# Nanobody design against an ABM domain-containing protein

The target was an ABM domain-containing protein from Dermatophilaceae.

Target sequence: MTSFYAEFTAAAGREDDCARLVADYTQATRAEEGCVVFEPYVERDRPRRYFIYEVYEDDQAFADHVASPHGVQFNEQLGDVIEEDASRLKFLDRPPLND

Starting nanobody, numbered sequentially: QVQLQESGGGLVQAGGSLRLSCAASERLDIHYFTGWFRQAPGREREFLAQISSPPGLTYYAESVKDRTTISRDNAKNTVYLEMNNLNADDTGIYFCAAGEGLFMRKASSYDYWGQGTQVTVSS

Predicted complex (target, then binder):
Amino acid sequence: MTSFYAEFTAAAGREDDCARLVADYTQATRAEEGCVVFEPYVERDRPRRYFIYEVYEDDQAFADHVASPHGVQFNEQLGDVIEEDASRLKFLDRPPLND
Amino acid sequence: QVQLQESGGGLVQAGGSLRLSCAASERLDIHYFTGWFRQAPGREREFLAQISSPPGLTYYAESVKDRTTISRDNAKNTVYLEMNNLNADDTGIYFCAAGEGLFMRKASSYDYWGQGTQVTVSS
């Protein structure tokens, strides 16, 4: 499993454009055979701040997702509608659990 | 987290080439984008080149793209910078840096930095 969260902030005045990009990306990404989880959120008190939790079957499934037509398009277009220059990813490990 | 160590700096004749290595303490090809920067005395750090985490796409600063190559050896956890046709303006400290994610070009987006290696181009 390759797990991470993505963060970015929609630029002021671009909230609707950013939301449309995320919605289209969500639909396309969830259709990938190797996508296990793709769940976008916005912060309750800061709704321009996105948090997307993502899980792919393995590193190859993640690489395939990035190289997909919708992956390439999203990453090219996102920079035009957010405050950052690209989404910030933080990769995750499962903590030790006794079950 | 990831630790980076540059090597390959030193004195180079004008018109010559530099070949720098950046050894990483863990794999760079999934979780980290990696870049090279340089800093001349009295100037800000200048972006030179980046290689994305997957699928390993390369980006170059326009001013150096015609004579510069970034590459990655995933088996050795090592990123390389090759630059040809050096001149005095290429003198400076060269830094390897990494950030968690796919790509980003601003220096503020890189969380992990090597100590730097000095390159001096003789005229």

All structures and binding changes here were computed, and none was observed in an experiment.

## The CDR loops and the helical face

The first round paired L102F with S109Y in the nanobody's CDR3, and computed binding went down sharply. L102 had nestled against the target's helix residues F62 and V66 and strand residue L89, while S109 had made a backbone hydrogen bond with target R88. Two aromatic rings may have been too bulky, but the variant could not be placed reliably, so its contacts were unknown.

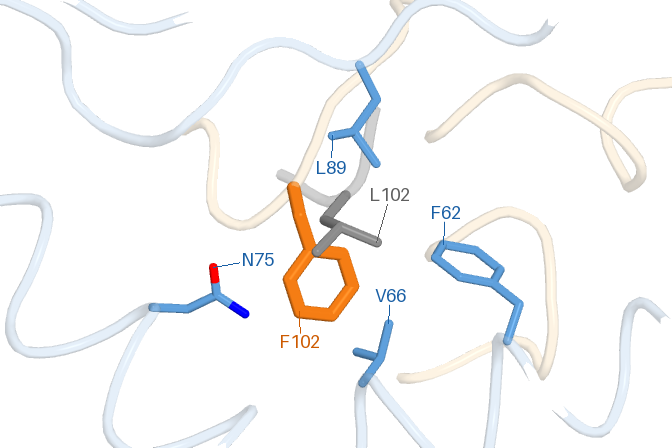
L102F beside target F62, V66, N75 and L89, with the old side chain gray, the new one orange and the target's residues blue. Throughout, dashed lines are the polar contacts of just the one model drawn; the text follows the consensus of the predictions, so the two can differ.

Round 2 combined I30Y in CDR1 with P54W in CDR2, and predicted binding was greatly reduced. The binder's I30 had rested against target D59 and F62, and its P54 against F62, A63 and V66. No dependable binding mode emerged. A helix surface that suited compact nonpolar residues plausibly had little room for large rings.

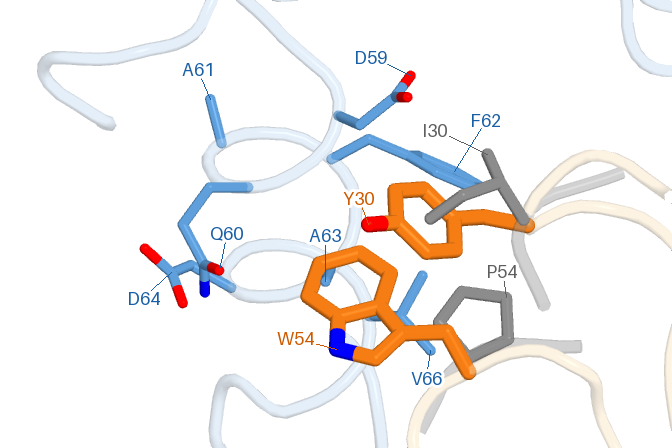
I30Y and P54W laid onto the earlier design's pose, near target D59, F62, A63 and V66.

I30V and P55L, in round 3, were together predicted to be very harmful. Valine shortened the side chain facing target D59 and F62, while leucine replaced a CDR2 proline that had only grazed target V66. The variant's position on the target was uncertain, and the old contacts did not explain so large a loss from modest edits.

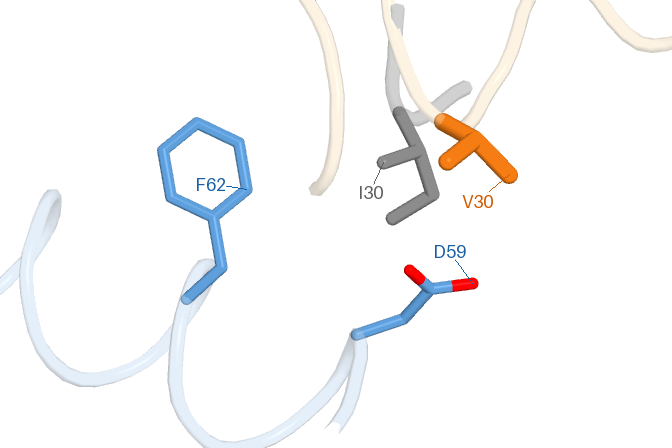
I30V laid onto the earlier design's pose, with target D59 and F62.

With P55R and M104A in round 4, computed binding went up substantially, and this variant became the working design. The binder's R55 lay against target V66, which the proline had hardly reached; arginine's long aliphatic stem can cover a hydrophobic residue while its charge stays in water. In CDR3, M104 had leaned on target loop residues D85 and A86, whereas alanine just brushed D85. The methionine contacts were evidently dispensable here, though the gain could not be assigned to either edit alone.

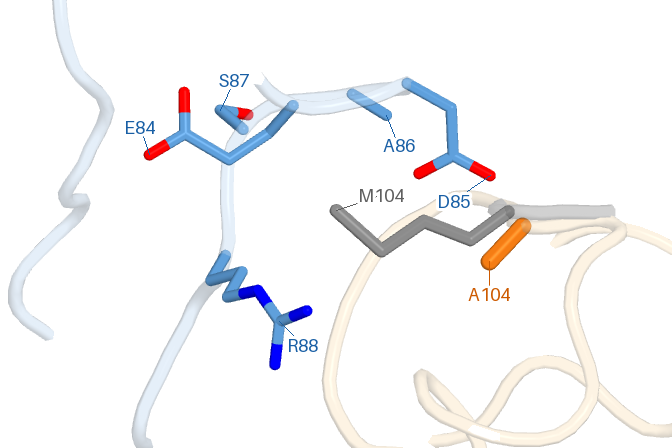
M104A beside the target stretch from E84 to R88.

Round 5 added I30R and A104V, which lowered predicted binding steeply and left no credible complex. Arginine might have paired with target D59, but it replaced a branched hydrocarbon that also covered F62. Valine added bulk close to the CDR3 backbone, where alanine had skimmed target D85. Either could have disturbed the fit.

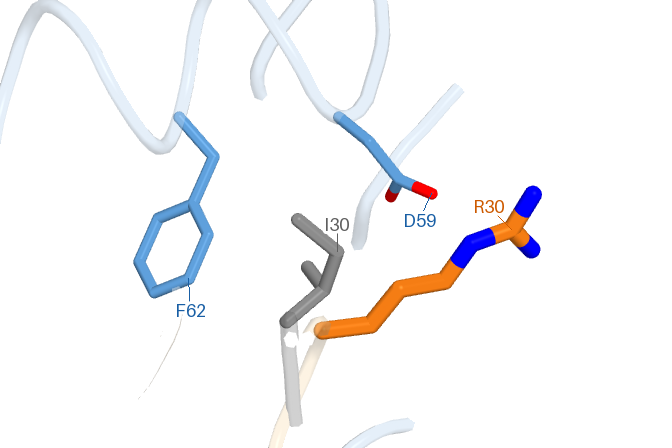
I30R laid onto the earlier design's pose, with target D59 and F62.

## The strand and the neighboring helix

R27Y and E100F came in round 6, and predicted binding was reduced. In CDR1, R27 had been marginally in touch with target D59, and tyrosine found no lasting partner. In CDR3, E100 had formed a salt bridge with target K90 and a hydrogen bond to the backbone of F91. Phenylalanine gave up both, instead lying against F91 and making a main-chain hydrogen bond with L89.

The nanobody also shifted: R55 reached target A63, but P54 and R55 left V66, and F103 left A86. The new aromatic contact apparently did not make up for these losses.

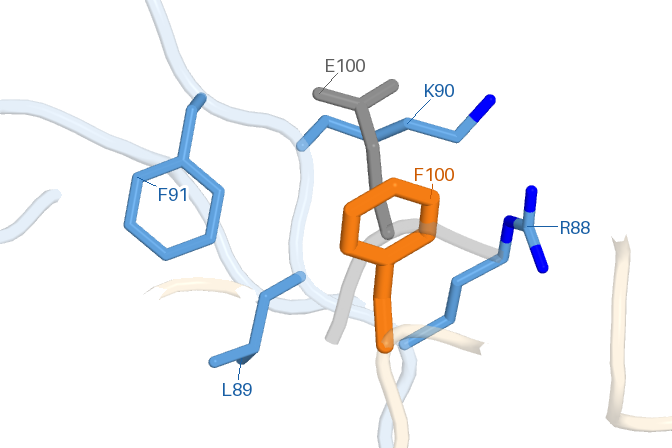
E100F beside target R88, L89, K90 and F91.

Computed binding fell a long way in round 7, with L102G and S109D. Glycine removed the side chain that covered target V66 and L89, and probably loosened CDR3. Aspartate put a negative charge where serine had been glancing off target D85, itself acidic. Both were plausible costs, although the model found no convincing arrangement in which to check them.

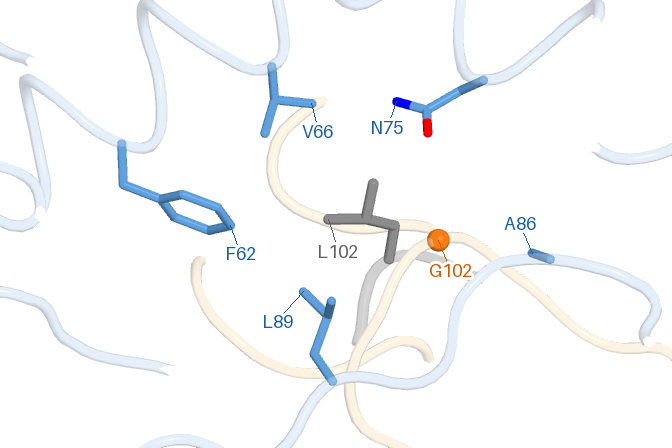
L102G with target F62, V66, N75, A86 and L89.

In round 8, R27Q with P54H was predicted to be strongly harmful. Glutamine removed the positive charge near target D59, and histidine put a larger, polar ring where proline had fitted against F62, A63 and V66. How the variant would sit was unresolved. Proline had the more extensive contacts, making its loss the likelier cause.

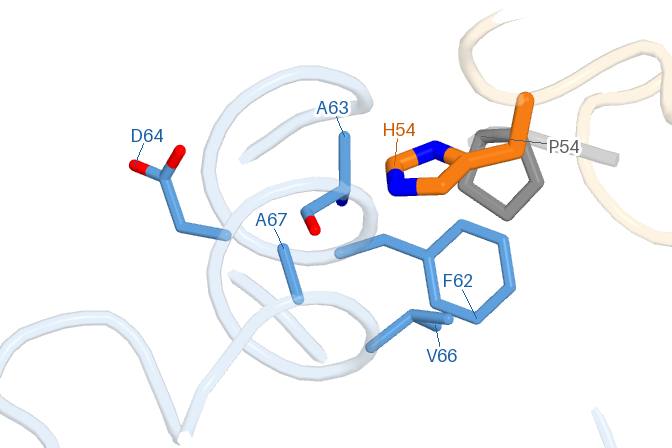
P54H laid onto the earlier design's pose, near target F62, A63, V66 and A67.

Round 9 brought P54Y and F103L, and again predicted binding dropped heavily, with no trustworthy placement. Tyrosine presented another large ring to target F62, A63 and V66, and lacked proline's restraint on the CDR2 backbone. Leucine also replaced the CDR3 ring that had lain on target A86, so the blame could not be divided.

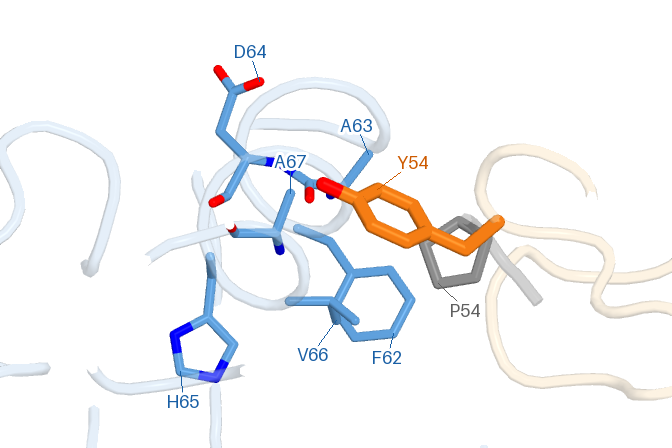
P54Y laid onto the earlier design's pose, along the target helix from F62 to A67.

## The acidic loop and the helix contacts

After H31R and K106R in round 10, predicted binding was improved, and both edits joined the working design. In CDR1, arginine lay against target F91 much as histidine had. In CDR3, K106 had made only passing contact with target D85, whereas R106 settled against it, made a backbone hydrogen bond with it and hydrogen-bonded to the backbone of E83. The binder's R105 also closed onto D85.

Arginine's broad, hydrogen-donating tip suits an acidic loop with exposed carbonyls. The contacts therefore pointed to K106R, although it was not tested without H31R.

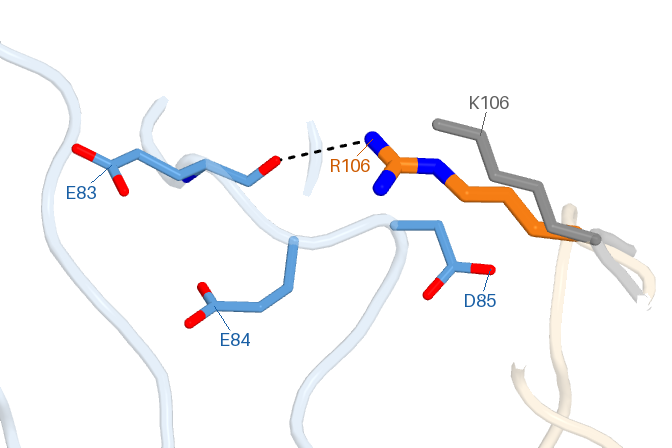
K106R beside target E83, E84 and D85.

Round 11 tried I30V with P54L, and computed binding went far down. Valine again trimmed the contact with target D59 and F62, while leucine replaced the proline on F62, A63 and V66. The complex was too uncertain to read. Since both new residues were nonpolar, this patch seemed to depend on shape or loop conformation as well as hydrophobicity.

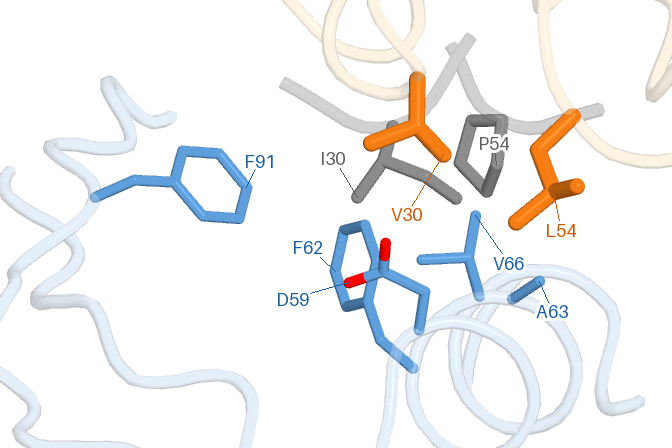
P54L and I30V with target D59, F62, A63, V66 and F91.

## CDR3 along the strand and loop

The round 12 edits, E100Q and L102V, were predicted to be harmful. Glutamine kept the hydrogen bond to the backbone of target F91 and gained a main-chain bond with L89, but lost the salt bridge and close contact with K90. The shorter V102 still met target V66 but no longer covered L89. Either the missing charge or the smaller hydrophobic contact could have explained the decline.

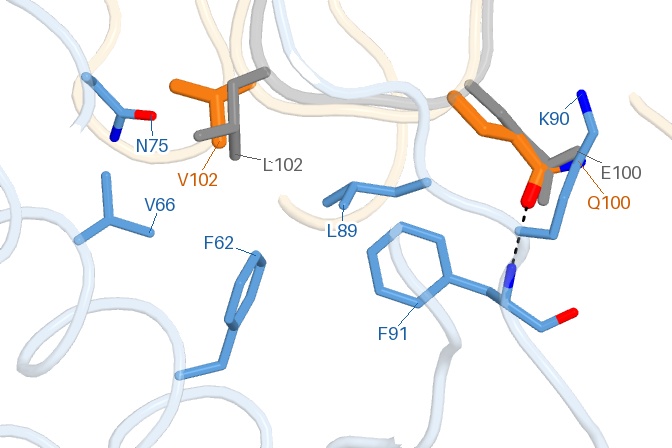
E100Q and L102V with target F62, V66, N75, L89, K90 and F91.

Pairing E100Q with F103N in round 13 reduced predicted binding severely. Q100 hydrogen-bonded to the target backbone at L89 and F91 and leaned on F91, but again lacked the K90 salt bridge. F103 had spanned target N75 and A86, whereas asparagine scarcely reached A86. The binder's R105 also lost its close fit against D85, and a new salt bridge from its D111 to K90 did not compensate. The steeper fall than in round 12 suggested that the phenylalanine mattered, perhaps by bracing CDR3 against the target loop.

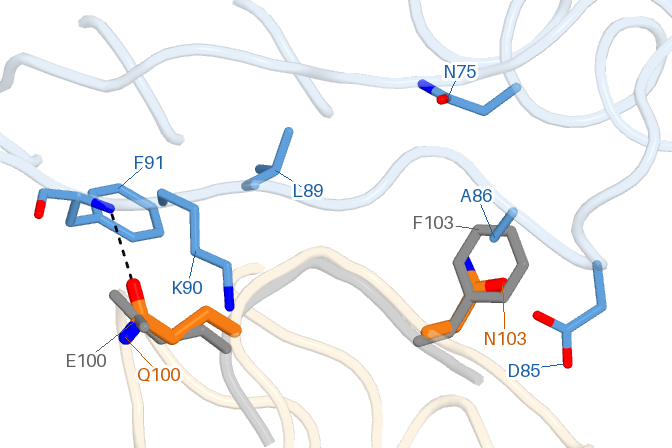
E100Q and F103N with target N75, D85, A86, L89, K90 and F91.

Round 14 introduced L102N and A104T, at a large cost in computed binding. Asparagine is close to leucine in size, but its amide would be poorly satisfied against target V66 and L89. Threonine, like valine earlier, put a branched side chain beside target D85. Without a reliable structure, both explanations remained inferences.

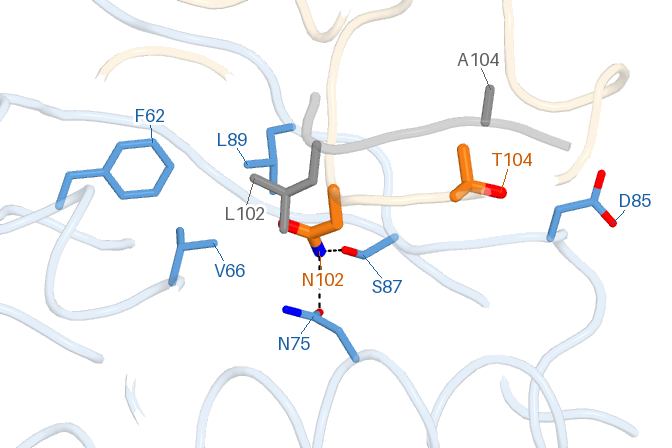
L102N and A104T with target F62, V66, N75, D85, S87 and L89.

Predicted binding was essentially unchanged by L57V and L102V in round 15, and the working design stayed as it was. Neither leucine nor valine at CDR2 position 57 held a persistent contact with the target. V102 kept target V66 and let go of L89, while the binder's D111 gained a salt bridge with R88. Valine thus appeared tolerable at 102, which pointed to E100Q as the main cost in round 12.

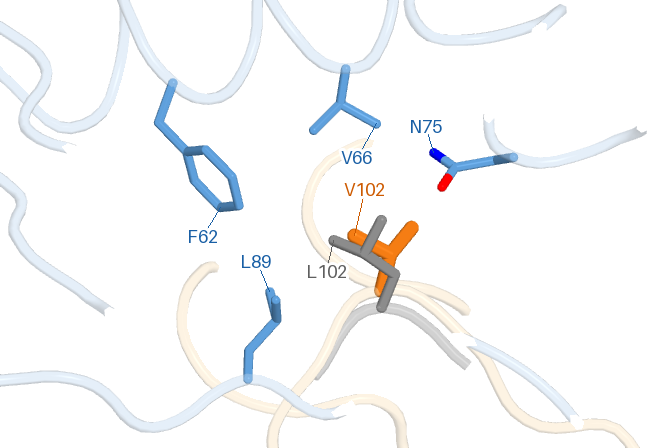
L102V with target F62, V66, N75 and L89.

When E100S accompanied L102V in round 16, computed binding went down sharply. V102 once more touched target V66 without L89. Serine hydrogen-bonded to the backbone of L89 but lost both the K90 salt bridge and the bond to F91, and a new salt bridge between binder R31 and target D93 did not rescue it. Given the tolerance of valine in round 15, the likely cause was a side chain at 100 that was both uncharged and short.

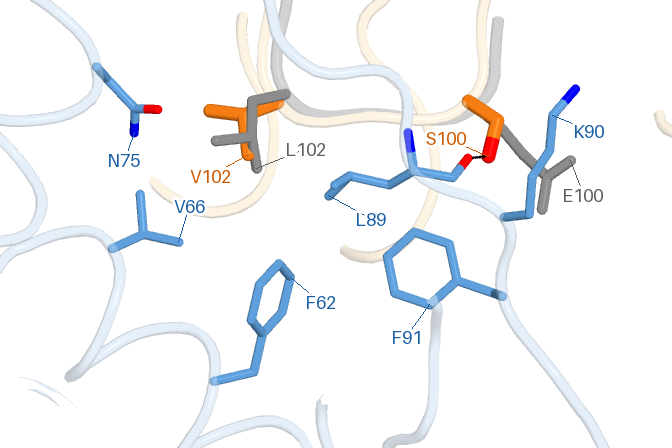
L102V and E100S with target F62, V66, N75, L89, K90 and F91.

S109N and D111G, in round 17, were predicted to be very harmful. Asparagine made a hydrogen bond to target D85, which serine had only skimmed, but the binder's R106 lost its snug contact with that residue. Glycine removed D111's faint contact with target K90. These changes only partly explained so large a drop; the glycine may also have made the base of CDR3 more flexible.

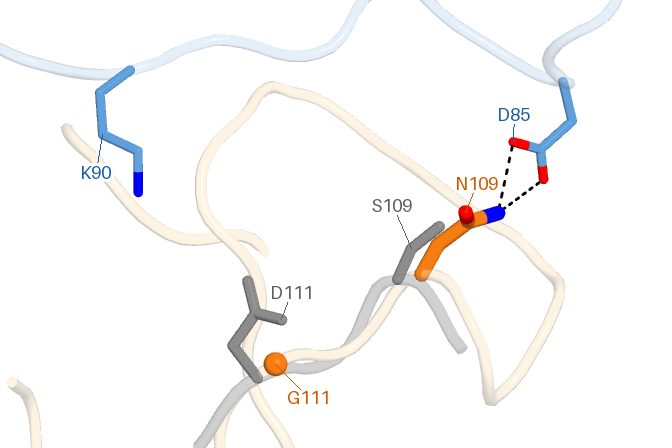
S109N and D111G with target D85 and K90.

## What the target wants from a binder

The best design was the one from round 10, carrying H31R, P55R, M104A and K106R. Its predicted binding was greatly improved over the start, and its interface was modelled with confidence.

Final nanobody: QVQLQESGGGLVQAGGSLRLSCAASERLDIRYFTGWFRQAPGREREFLAQISSPRGLTYYAESVKDRTTISRDNAKNTVYLEMNNLNADDTGIYFCAAGEGLFARRASSYDYWGQGTQVTVSS

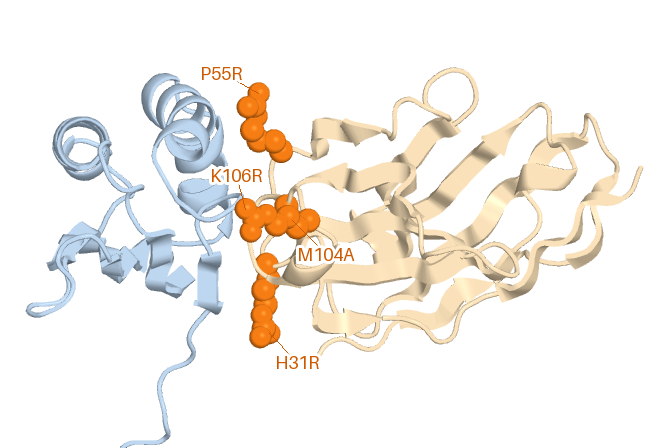
The whole final complex, with the target pale blue, the binder pale orange and the side chains that differ from the start as orange spheres.

On the helical face, the predictions favored compact nonpolar binder residues: I30 against target D59 and F62, and P54 against F62, A63 and V66. Every variant that changed either had much lower computed binding, though always with a second edit present. At the edges, the final model had binder R55 lying along V66 and A67, and R27 in a salt bridge with D59 that was only marginal in some models.

Toward the strand, they favored a glutamate at binder position 100, pairing with target K90 and bonding to the F91 backbone, with R31 resting on F91. Position 102 suited a medium aliphatic side chain against V66, either leucine, which also reached L89, or valine. Variants with an aromatic, polar or absent side chain there fared badly.

At the acidic loop, they favored binder F103 across target N75 and A86, a small alanine at 104, and R105 and R106 holding D85, with R106 also reaching the E83 backbone. The predictions argued against extra bulk at 54, branching at 104, losing the charge at 100 or the ring at 103, and disturbing S109 and D111, although paired edits left most of these individual effects uncertain.